# Tuning a nanobody against a bacterial response regulator domain

Our starting design is a nanobody set against a bacterial response regulatory domain-containing protein.

Target: MEKGYILVAEDDPVLREVYVKKFSIAGYKIHTANNGEETLTAIEQETPDLLLLDINMPVMDGFSVLEKFPKEERTFPIILLTNFGDDKNRARGEELGADDYFIKSQMTMRKLLEMVDDLMKARRYWNK

Starting nanobody: EVQLVESGGGLVQAGGSLRLSCVASGIDFSLDFMAWYRQPPGNERDWVATIWETLTHYADSVKGRFTVSRDNAKNTLYLQMNSLEPEDTATYYCWDWDHGIWGQGTLVTVSS

A model of the two together, with the target as the first chain:
Amino acid sequence: MEKGYILVAEDDPVLREVYVKKFSIAGYKIHTANNGEETLTAIEQETPDLLLLDINMPVMDGFSVLEKFPKEERTFPIILLTNFGDDKNRARGEELGADDYFIKSQMTMRKLLEMVDDLMKARRYWNK
Amino acid sequence: EVQLVESGGGLVQAGGSLRLSCVASGIDFSLDFMAWYRQPPGNERDWVATIWETLTHYADSVKGRFTVSRDNAKNTLYLQMNSLEPEDTATYYCWDWDHGIWGQGTLVTVSS
Repeated sequence: MEKGYILVAEDDPVLREVYVKKFSIAGYKIHTANNGEETLTAIEQETPDLLLLDINMPVMDGFSVLEKFPKEERTFPIILLTNFGDDKNRARGEELGADDYFIKSQMTMRKLLEMVDDLMKARRYWNK
Repeated sequence: EVQLVESGGGLVQAGGSLRLSCVASGIDFSLDFMAWYRQPPGNERDWVATIWETLTHYADSVKGRFTVSRDNAKNTLYLQMNSLEPEDTATYYCWDWDHGIWGQGTLVTVSS
């Protein structure tokens, strides 16, 4: 029925509401998590088709979550979110197997929707 | 052309107040996700406050002292800064995420 299930791990409550509205209008099922521990719990309850994962979160940061889901062992892509990109964070995300990296200060919400759509289409293709 | 222009920065003594303005031209930002960031001298740009529709959120370091608001009729975003501390010294930028644009910045210097 929906285009797929997106889990968004984001500690900014305003951004969570933006993501919920924008992705719901785009036809996705969406749930949110406020921190890394809530993210892990949500994944255990229902495996998402894609995870949007903010790096800077309280309790457990995004890199710690990413480490628990090596690319070889998970069934869903992960896009890392950050306010500002730098070479060290990008390199660390790539080393830990992130599928893409979104920089809020340099990229628009339309670009994020395109990235998600592309990964979701590729996922469905390979799962057939 | 879409532009964001900040103003209202200046030199102020600790404990003082300033109100920053960010005027948007070439767009209607009333439905946009807007934010204030600041860049202290020699440091990276840090998030300060966010506004979307009626929702607002603040960095812990400014909660209770700063208030973000906007006047859609004037196409202007505001940052009211009270109880300023020397650590608030920075260039302040407004940001429109929906349009992907930054203002040029306005310098705030807080002296002890």

Numbering runs sequentially along each chain, not by an antibody scheme. All structures and binding outcomes here are computed, and none has been checked by experiment.

The binder's F33 (CDR1) and T50, W52 and L55 (CDR2) cover a target helix around V14, E17 and V18. In CDR3, W97 nestles among the target's L15, Y19, F102, T108 and M109, while W95 lies along its K104 and S105. Binder E53 and D98 form salt bridges with target K21 and K22, and framework residues Y37, R45 and W102 meet target F84. Each design is compared with the best so far, its parent.

## 1. T50N

According to the prediction, T50N makes the binder far better at holding the target. Threonine only touches the target's V14. Asparagine keeps that contact and adds a hydrogen bond to target D12, probably because its amide reaches farther toward the carboxylate. This design becomes the parent.

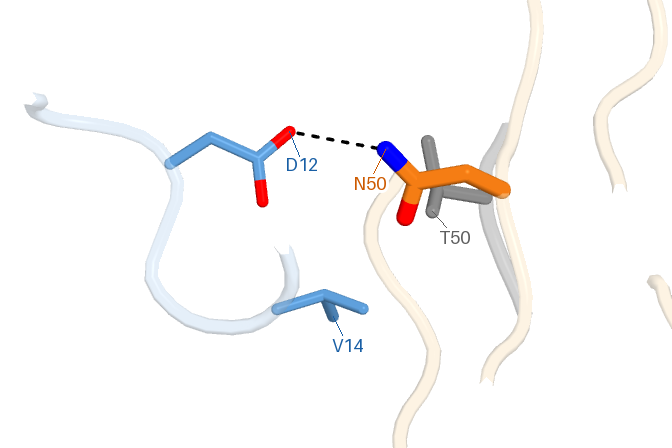
T50N beside target D12 and V14, with the old side chain gray, the new one orange and target residues blue. Each close-up shows one of several predicted models, with close polar atoms joined by dashes; the discussion ignores those that don't recur across predictions.

## 2. L55F

For modelled binding, L55F is harmful. Both side chains rest against the target's V14 and E17, so the contacts don't explain the loss. A flat ring may fit this helix surface less comfortably. Leucine stays.

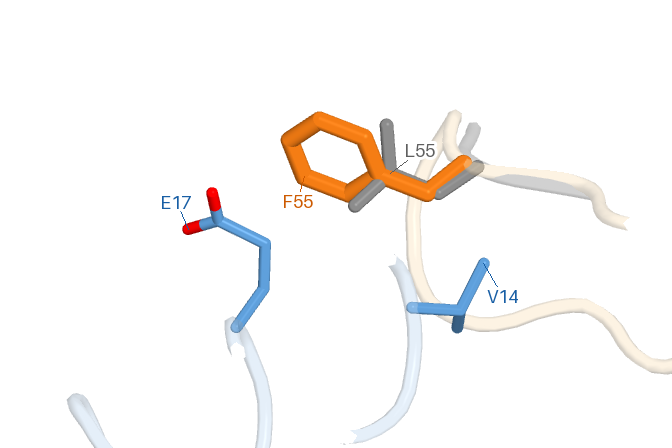
L55F with target V14 and E17.

## 3. W97Y

Set against the parent, W97Y is predicted to bind less well. Tryptophan fills the target's hydrophobic pocket and hydrogen-bonds to the backbone of K104 and M107. Tyrosine manages only contact with K104 and a backbone-to-backbone hydrogen bond with M109. The binder's W95 gains a hydrogen bond nearby, apparently too little to compensate. W97 is kept.

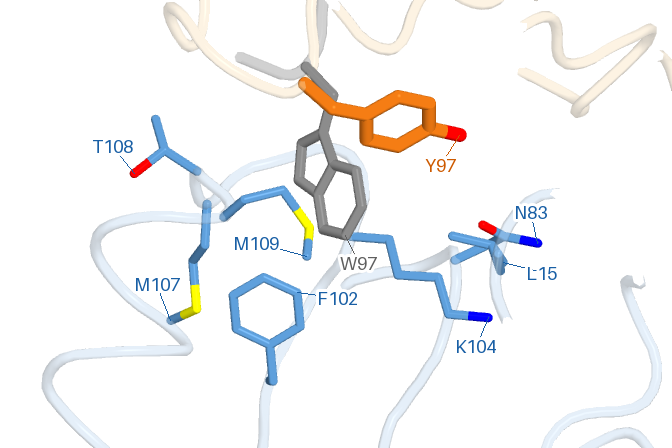
W97Y among target residues including L15, F102, K104 and M109.

## 4. L55I

L55I comes with a large predicted loss of affinity. Isoleucine still reaches the target's V14 and E17, leaving no missing contact to blame. It branches closer to the backbone than leucine, which may suit this CDR2 position poorly. The parent stands.

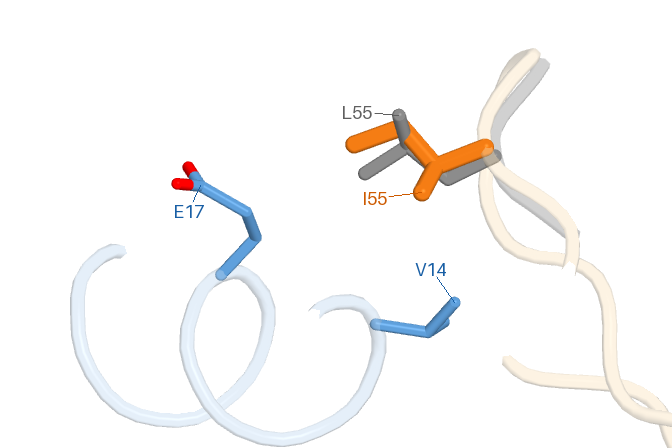
L55I with target V14 and E17.

## 5. D98A

The model says D98A leaves the binder much worse at gripping the target. Aspartate pairs with the target's K22, whereas alanine has no charge to offer and cannot be placed reliably. Losing the salt bridge is the likely cost, and D98 remains.

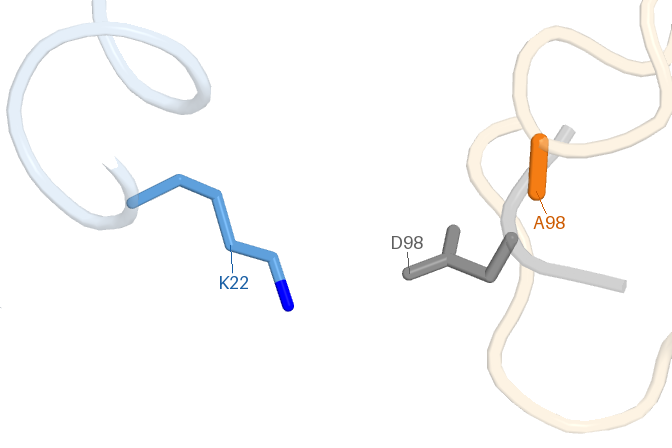
D98A near target K22.

## 6. F33V

For predicted binding, F33V is about neutral. Phenylalanine spans the target's V14, L15 and V18, while the smaller valine reaches only V18. Meanwhile, the binder's W95 trades packing against target K104 for a hydrogen bond to its backbone. The ring's extra coverage seems to count for little by itself. The parent is unchanged.

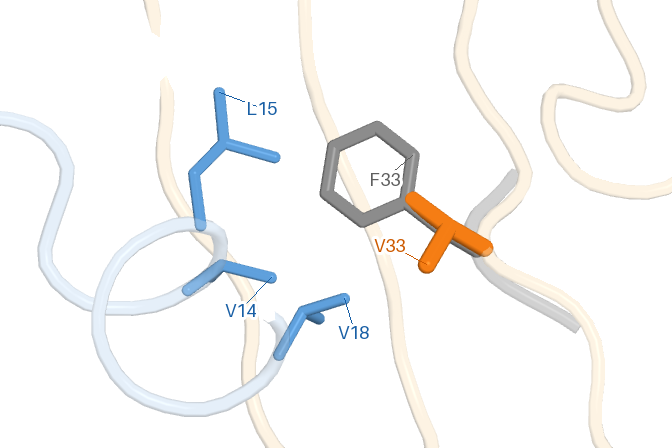
F33V with target V14, L15 and V18.

## 7. F33Y/Y58S

Compared with the parent, F33Y/Y58S shows superior computed binding. Tyrosine covers the same target residues as phenylalanine: V14, L15 and V18. Position 58, in CDR2, makes no lasting contact before or after. The contacts don't explain the gain, and this design alone cannot assign it to either change. Both are carried forward.

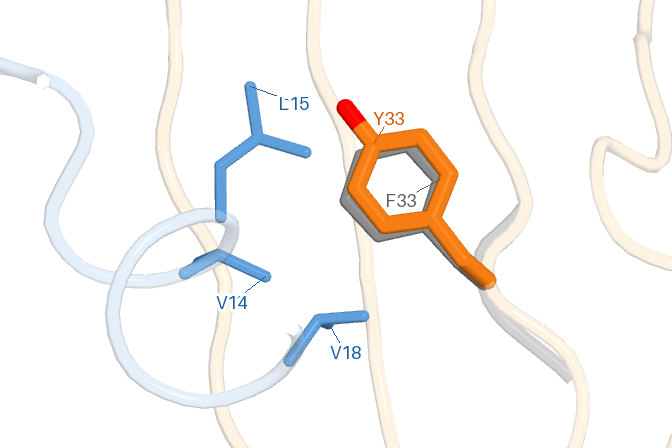
F33Y with target V14, L15 and V18.

## 8. W97Y

On the new parent, W97Y signals a possible drop in predicted affinity. Tyrosine touches the target's F102, K104 and M109 but gives up L15, Y19, T108 and the hydrogen bond to M107's backbone. The binder's E53 also loses its salt bridge. The smaller ring probably underfills the pocket, and tryptophan stays.

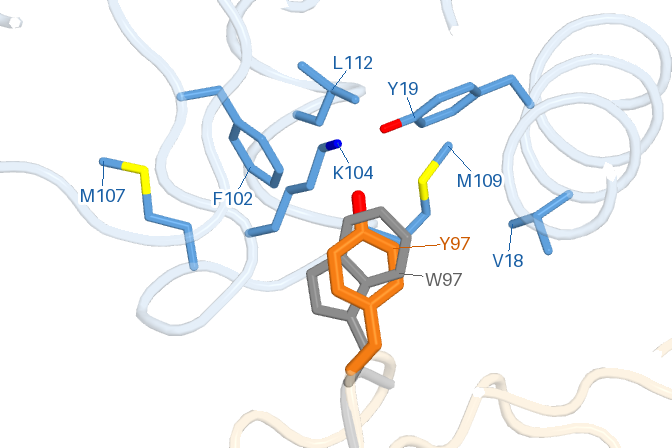
W97Y among target residues including Y19, F102, K104 and M109.

## 9. W95I

W95I is predicted to loosen the binder's hold. The broad indole lies against the target's K104 and S105, where isoleucine finds no consistent contact. The binder's Y37 and R45 also come away from target F84, suggesting that W95 helps seat the neighboring framework. The change is dropped.

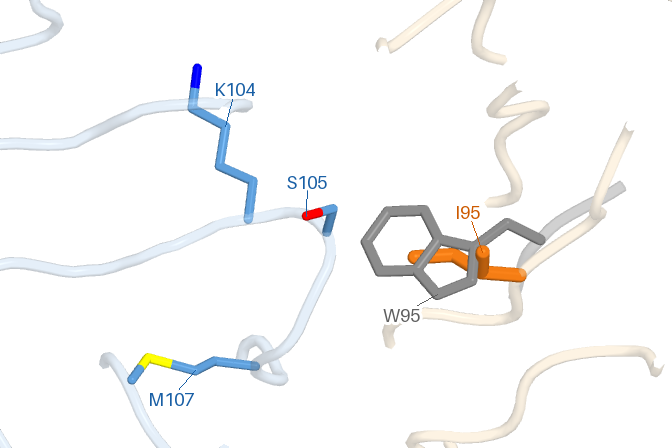
W95I near target K104, S105 and M107.

## 10. F29I

For computed binding, F29I is beneficial. Neither side chain at this CDR1 position stays in touch with the target, so the contacts offer no explanation. An indirect effect on the loop's shape is conceivable. I29 joins the parent.

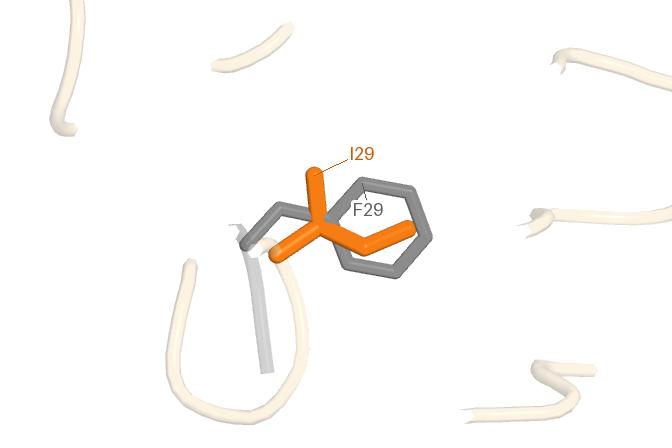
F29I, with no target residue close enough to be drawn.

## 11. W97Y

Against the parent carrying I29, W97Y is inferior in modelled binding. Tryptophan's extensive pocket contacts shrink to a touch on target K104 and a main-chain hydrogen bond with M109. The binder's E53 loses target K21, and its W102 loses F84, so the disturbance seems to spread beyond the pocket. W97 is retained.

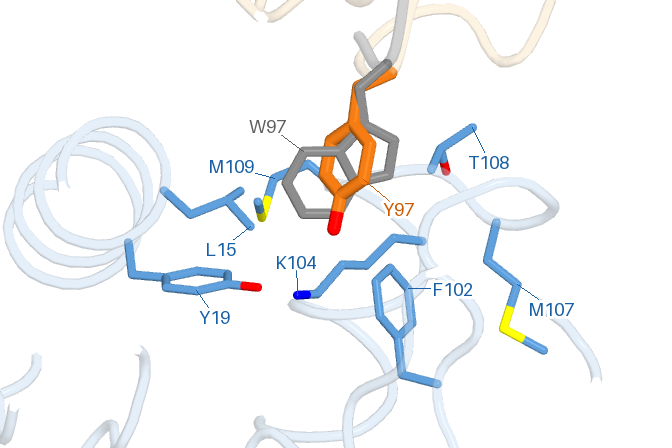
W97Y among target residues including L15, Y19, F102 and M109.

## 12. Y33F

Y33F points to a possible affinity loss in the model. Both rings cover the target's V14, L15 and V18. Without the hydroxyl, however, the binder's N50 slips off V14, and its H57 loses a hydrogen bond that the parent makes to target D12. Because S58 is still present, this isolates a benefit from tyrosine, perhaps in steadying CDR2. Y33 stays.

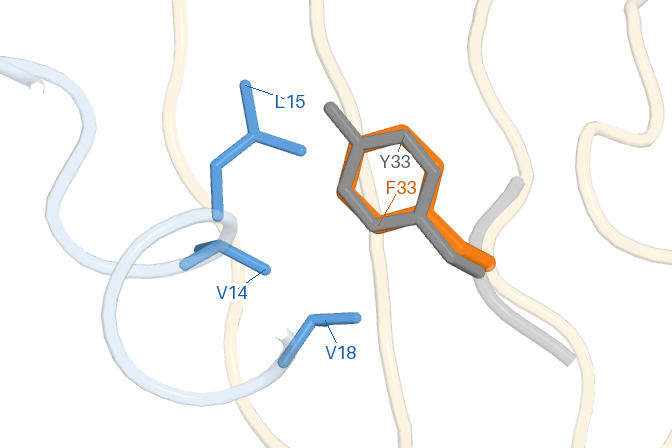
Y33F with target V14, L15 and V18.

## 13. L55V

By the prediction, L55V makes the binder far worse at holding on. The shorter valine keeps the target's V14 but loses E17. Reach cannot be the whole story, since isoleucine keeps both and also fares very poorly. Their shared branching near the backbone is a plausible culprit. L55 remains.

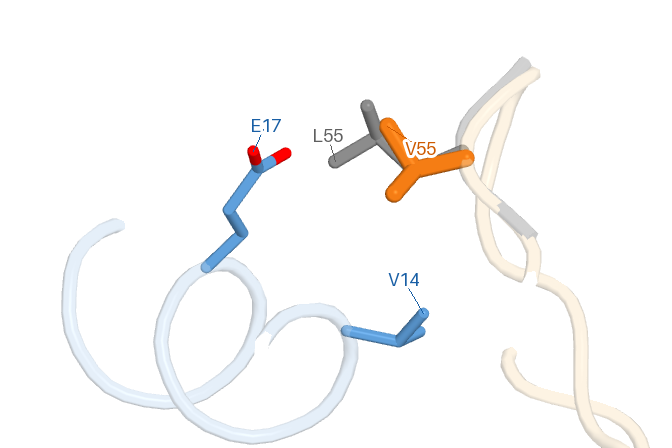
L55V with target V14 and E17.

## 14. W97H

For expected binding, W97H is detrimental. Histidine preserves the hydrogen bonds to the target's K104 and M107 backbone and adds a main-chain one with M109. Yet it no longer reaches L15 or Y19, and the binder's E53 loses its salt bridge. Hydrogen bonding evidently cannot replace the larger ring's hydrophobic bulk. The parent stands.

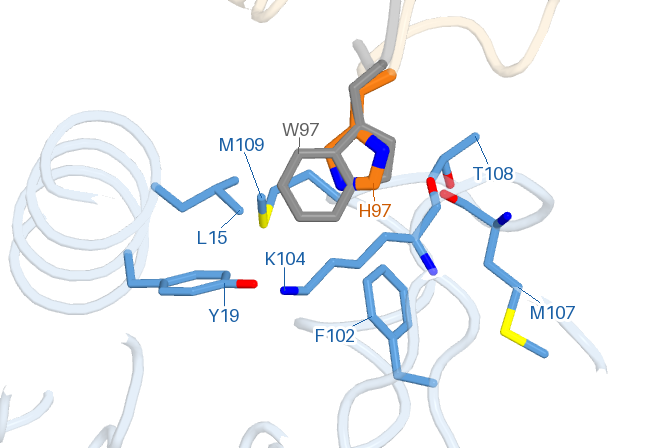
W97H among target residues including L15, Y19, K104 and M107.

## 15. W52T

Next to the parent, W52T is predicted to bind far more weakly. Tryptophan stretches across the target's E17, V18 and K21. Threonine instead touches V14 and hydrogen-bonds to E17, as the binder's T54 now does too. These exposed polar contacts seem a poor trade for covering the helix, and W52 is kept.

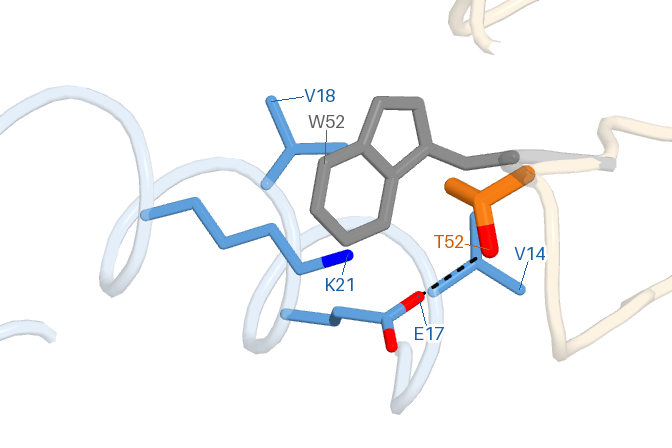
W52T with target V14, E17, V18 and K21.

## 16. N50T

N50T registers as a large loss in computed affinity. Asparagine hydrogen-bonds to the target's D12 and contacts V14, while threonine merely grazes them. The binder's H57 loses its bond to D12 as well. This reversal mirrors the first design and supports the value of the amide. N50 stays.

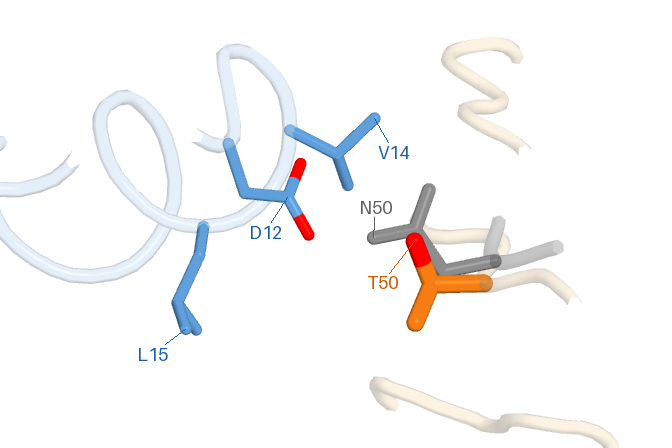
N50T with target D12, V14 and L15.

## 17. W95L

In the model, W95L weakens the binder's grip. Like isoleucine, leucine fails to maintain tryptophan's contact with the target's K104 and S105. The binder's E53 and H57 also lose their polar links to target K21 and D12. Hydrophobicity without the ring's breadth appears insufficient, so the change is discarded.

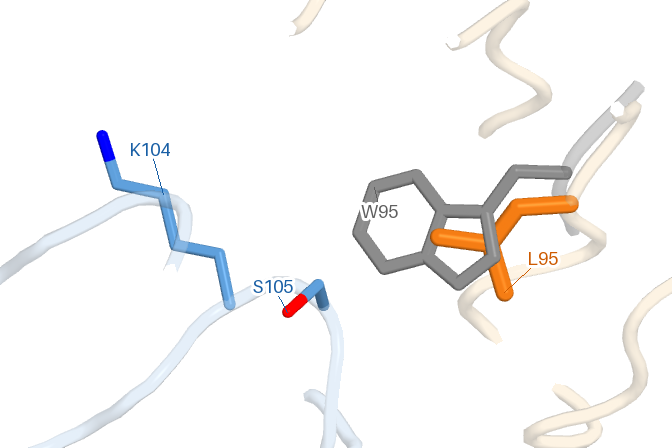
W95L near target K104 and S105.

## 18. D98S

For predicted binding, D98S is very damaging. Serine forms no stable contact in place of the salt bridge to target K22. The binder's Y33 also loses target V18, and H57 its hydrogen bond to D12. Together with alanine, this suggests that the position needs aspartate's charge and reach. D98 is retained.

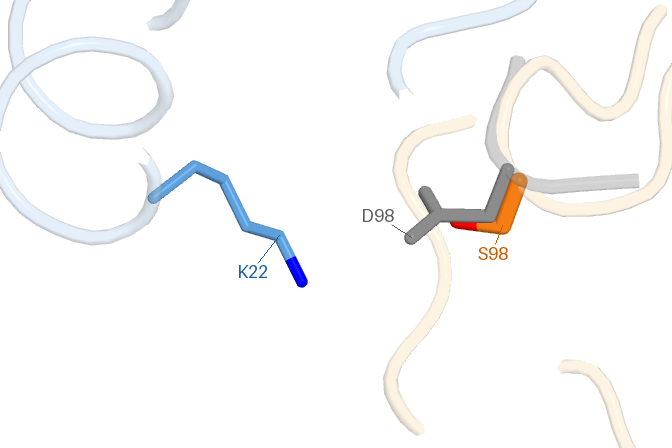
D98S near target K22.

## What this target wants

The best design overall is design 10, carrying F29I/F33Y/T50N/Y58S. It has a confidently modelled interface and is predicted to bind far better than the start.

Final nanobody: EVQLVESGGGLVQAGGSLRLSCVASGIDISLDYMAWYRQPPGNERDWVANIWETLTHSADSVKGRFTVSRDNAKNTLYLQMNSLEPEDTATYYCWDWDHGIWGQGTLVTVSS

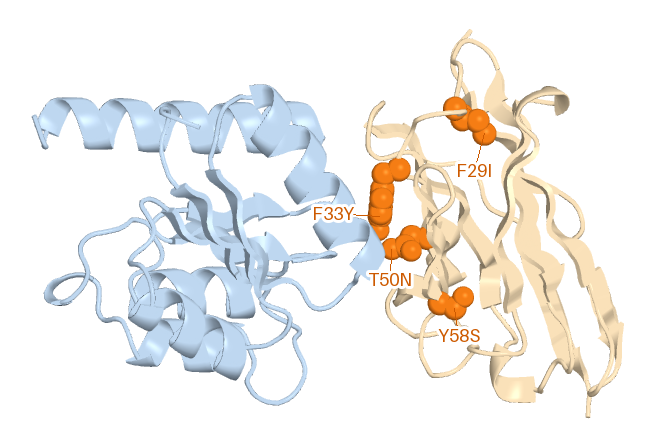
The final complex, with the target pale blue, the binder pale orange and the side chains that differ from the start as orange spheres.

The predictions favor tryptophans at three binder positions: W52 across the target's E17, V18 and K21, W95 along its K104 and S105, and W97 in the pocket lined by L15, Y19, F102 and M109. Every smaller replacement tried at these positions does worse, even when it brings new hydrogen bonds.

They also favor well-matched polar partners: an amide at binder position 50 for target D12, and a carboxylate at 98 for target K22. Along the helix, tyrosine is preferred at binder position 33 and leucine at 55. Isoleucine at 29 helps for reasons the contacts don't reveal, while S58 is never tested alone. The binder's E53, H57 and framework contacts with F84 complete the interface, though none of those residues is varied.

On this computed evidence, avoid shrinking those tryptophans, neutralizing D98, returning to threonine at 50, or putting phenylalanine, and especially isoleucine or valine, at 55.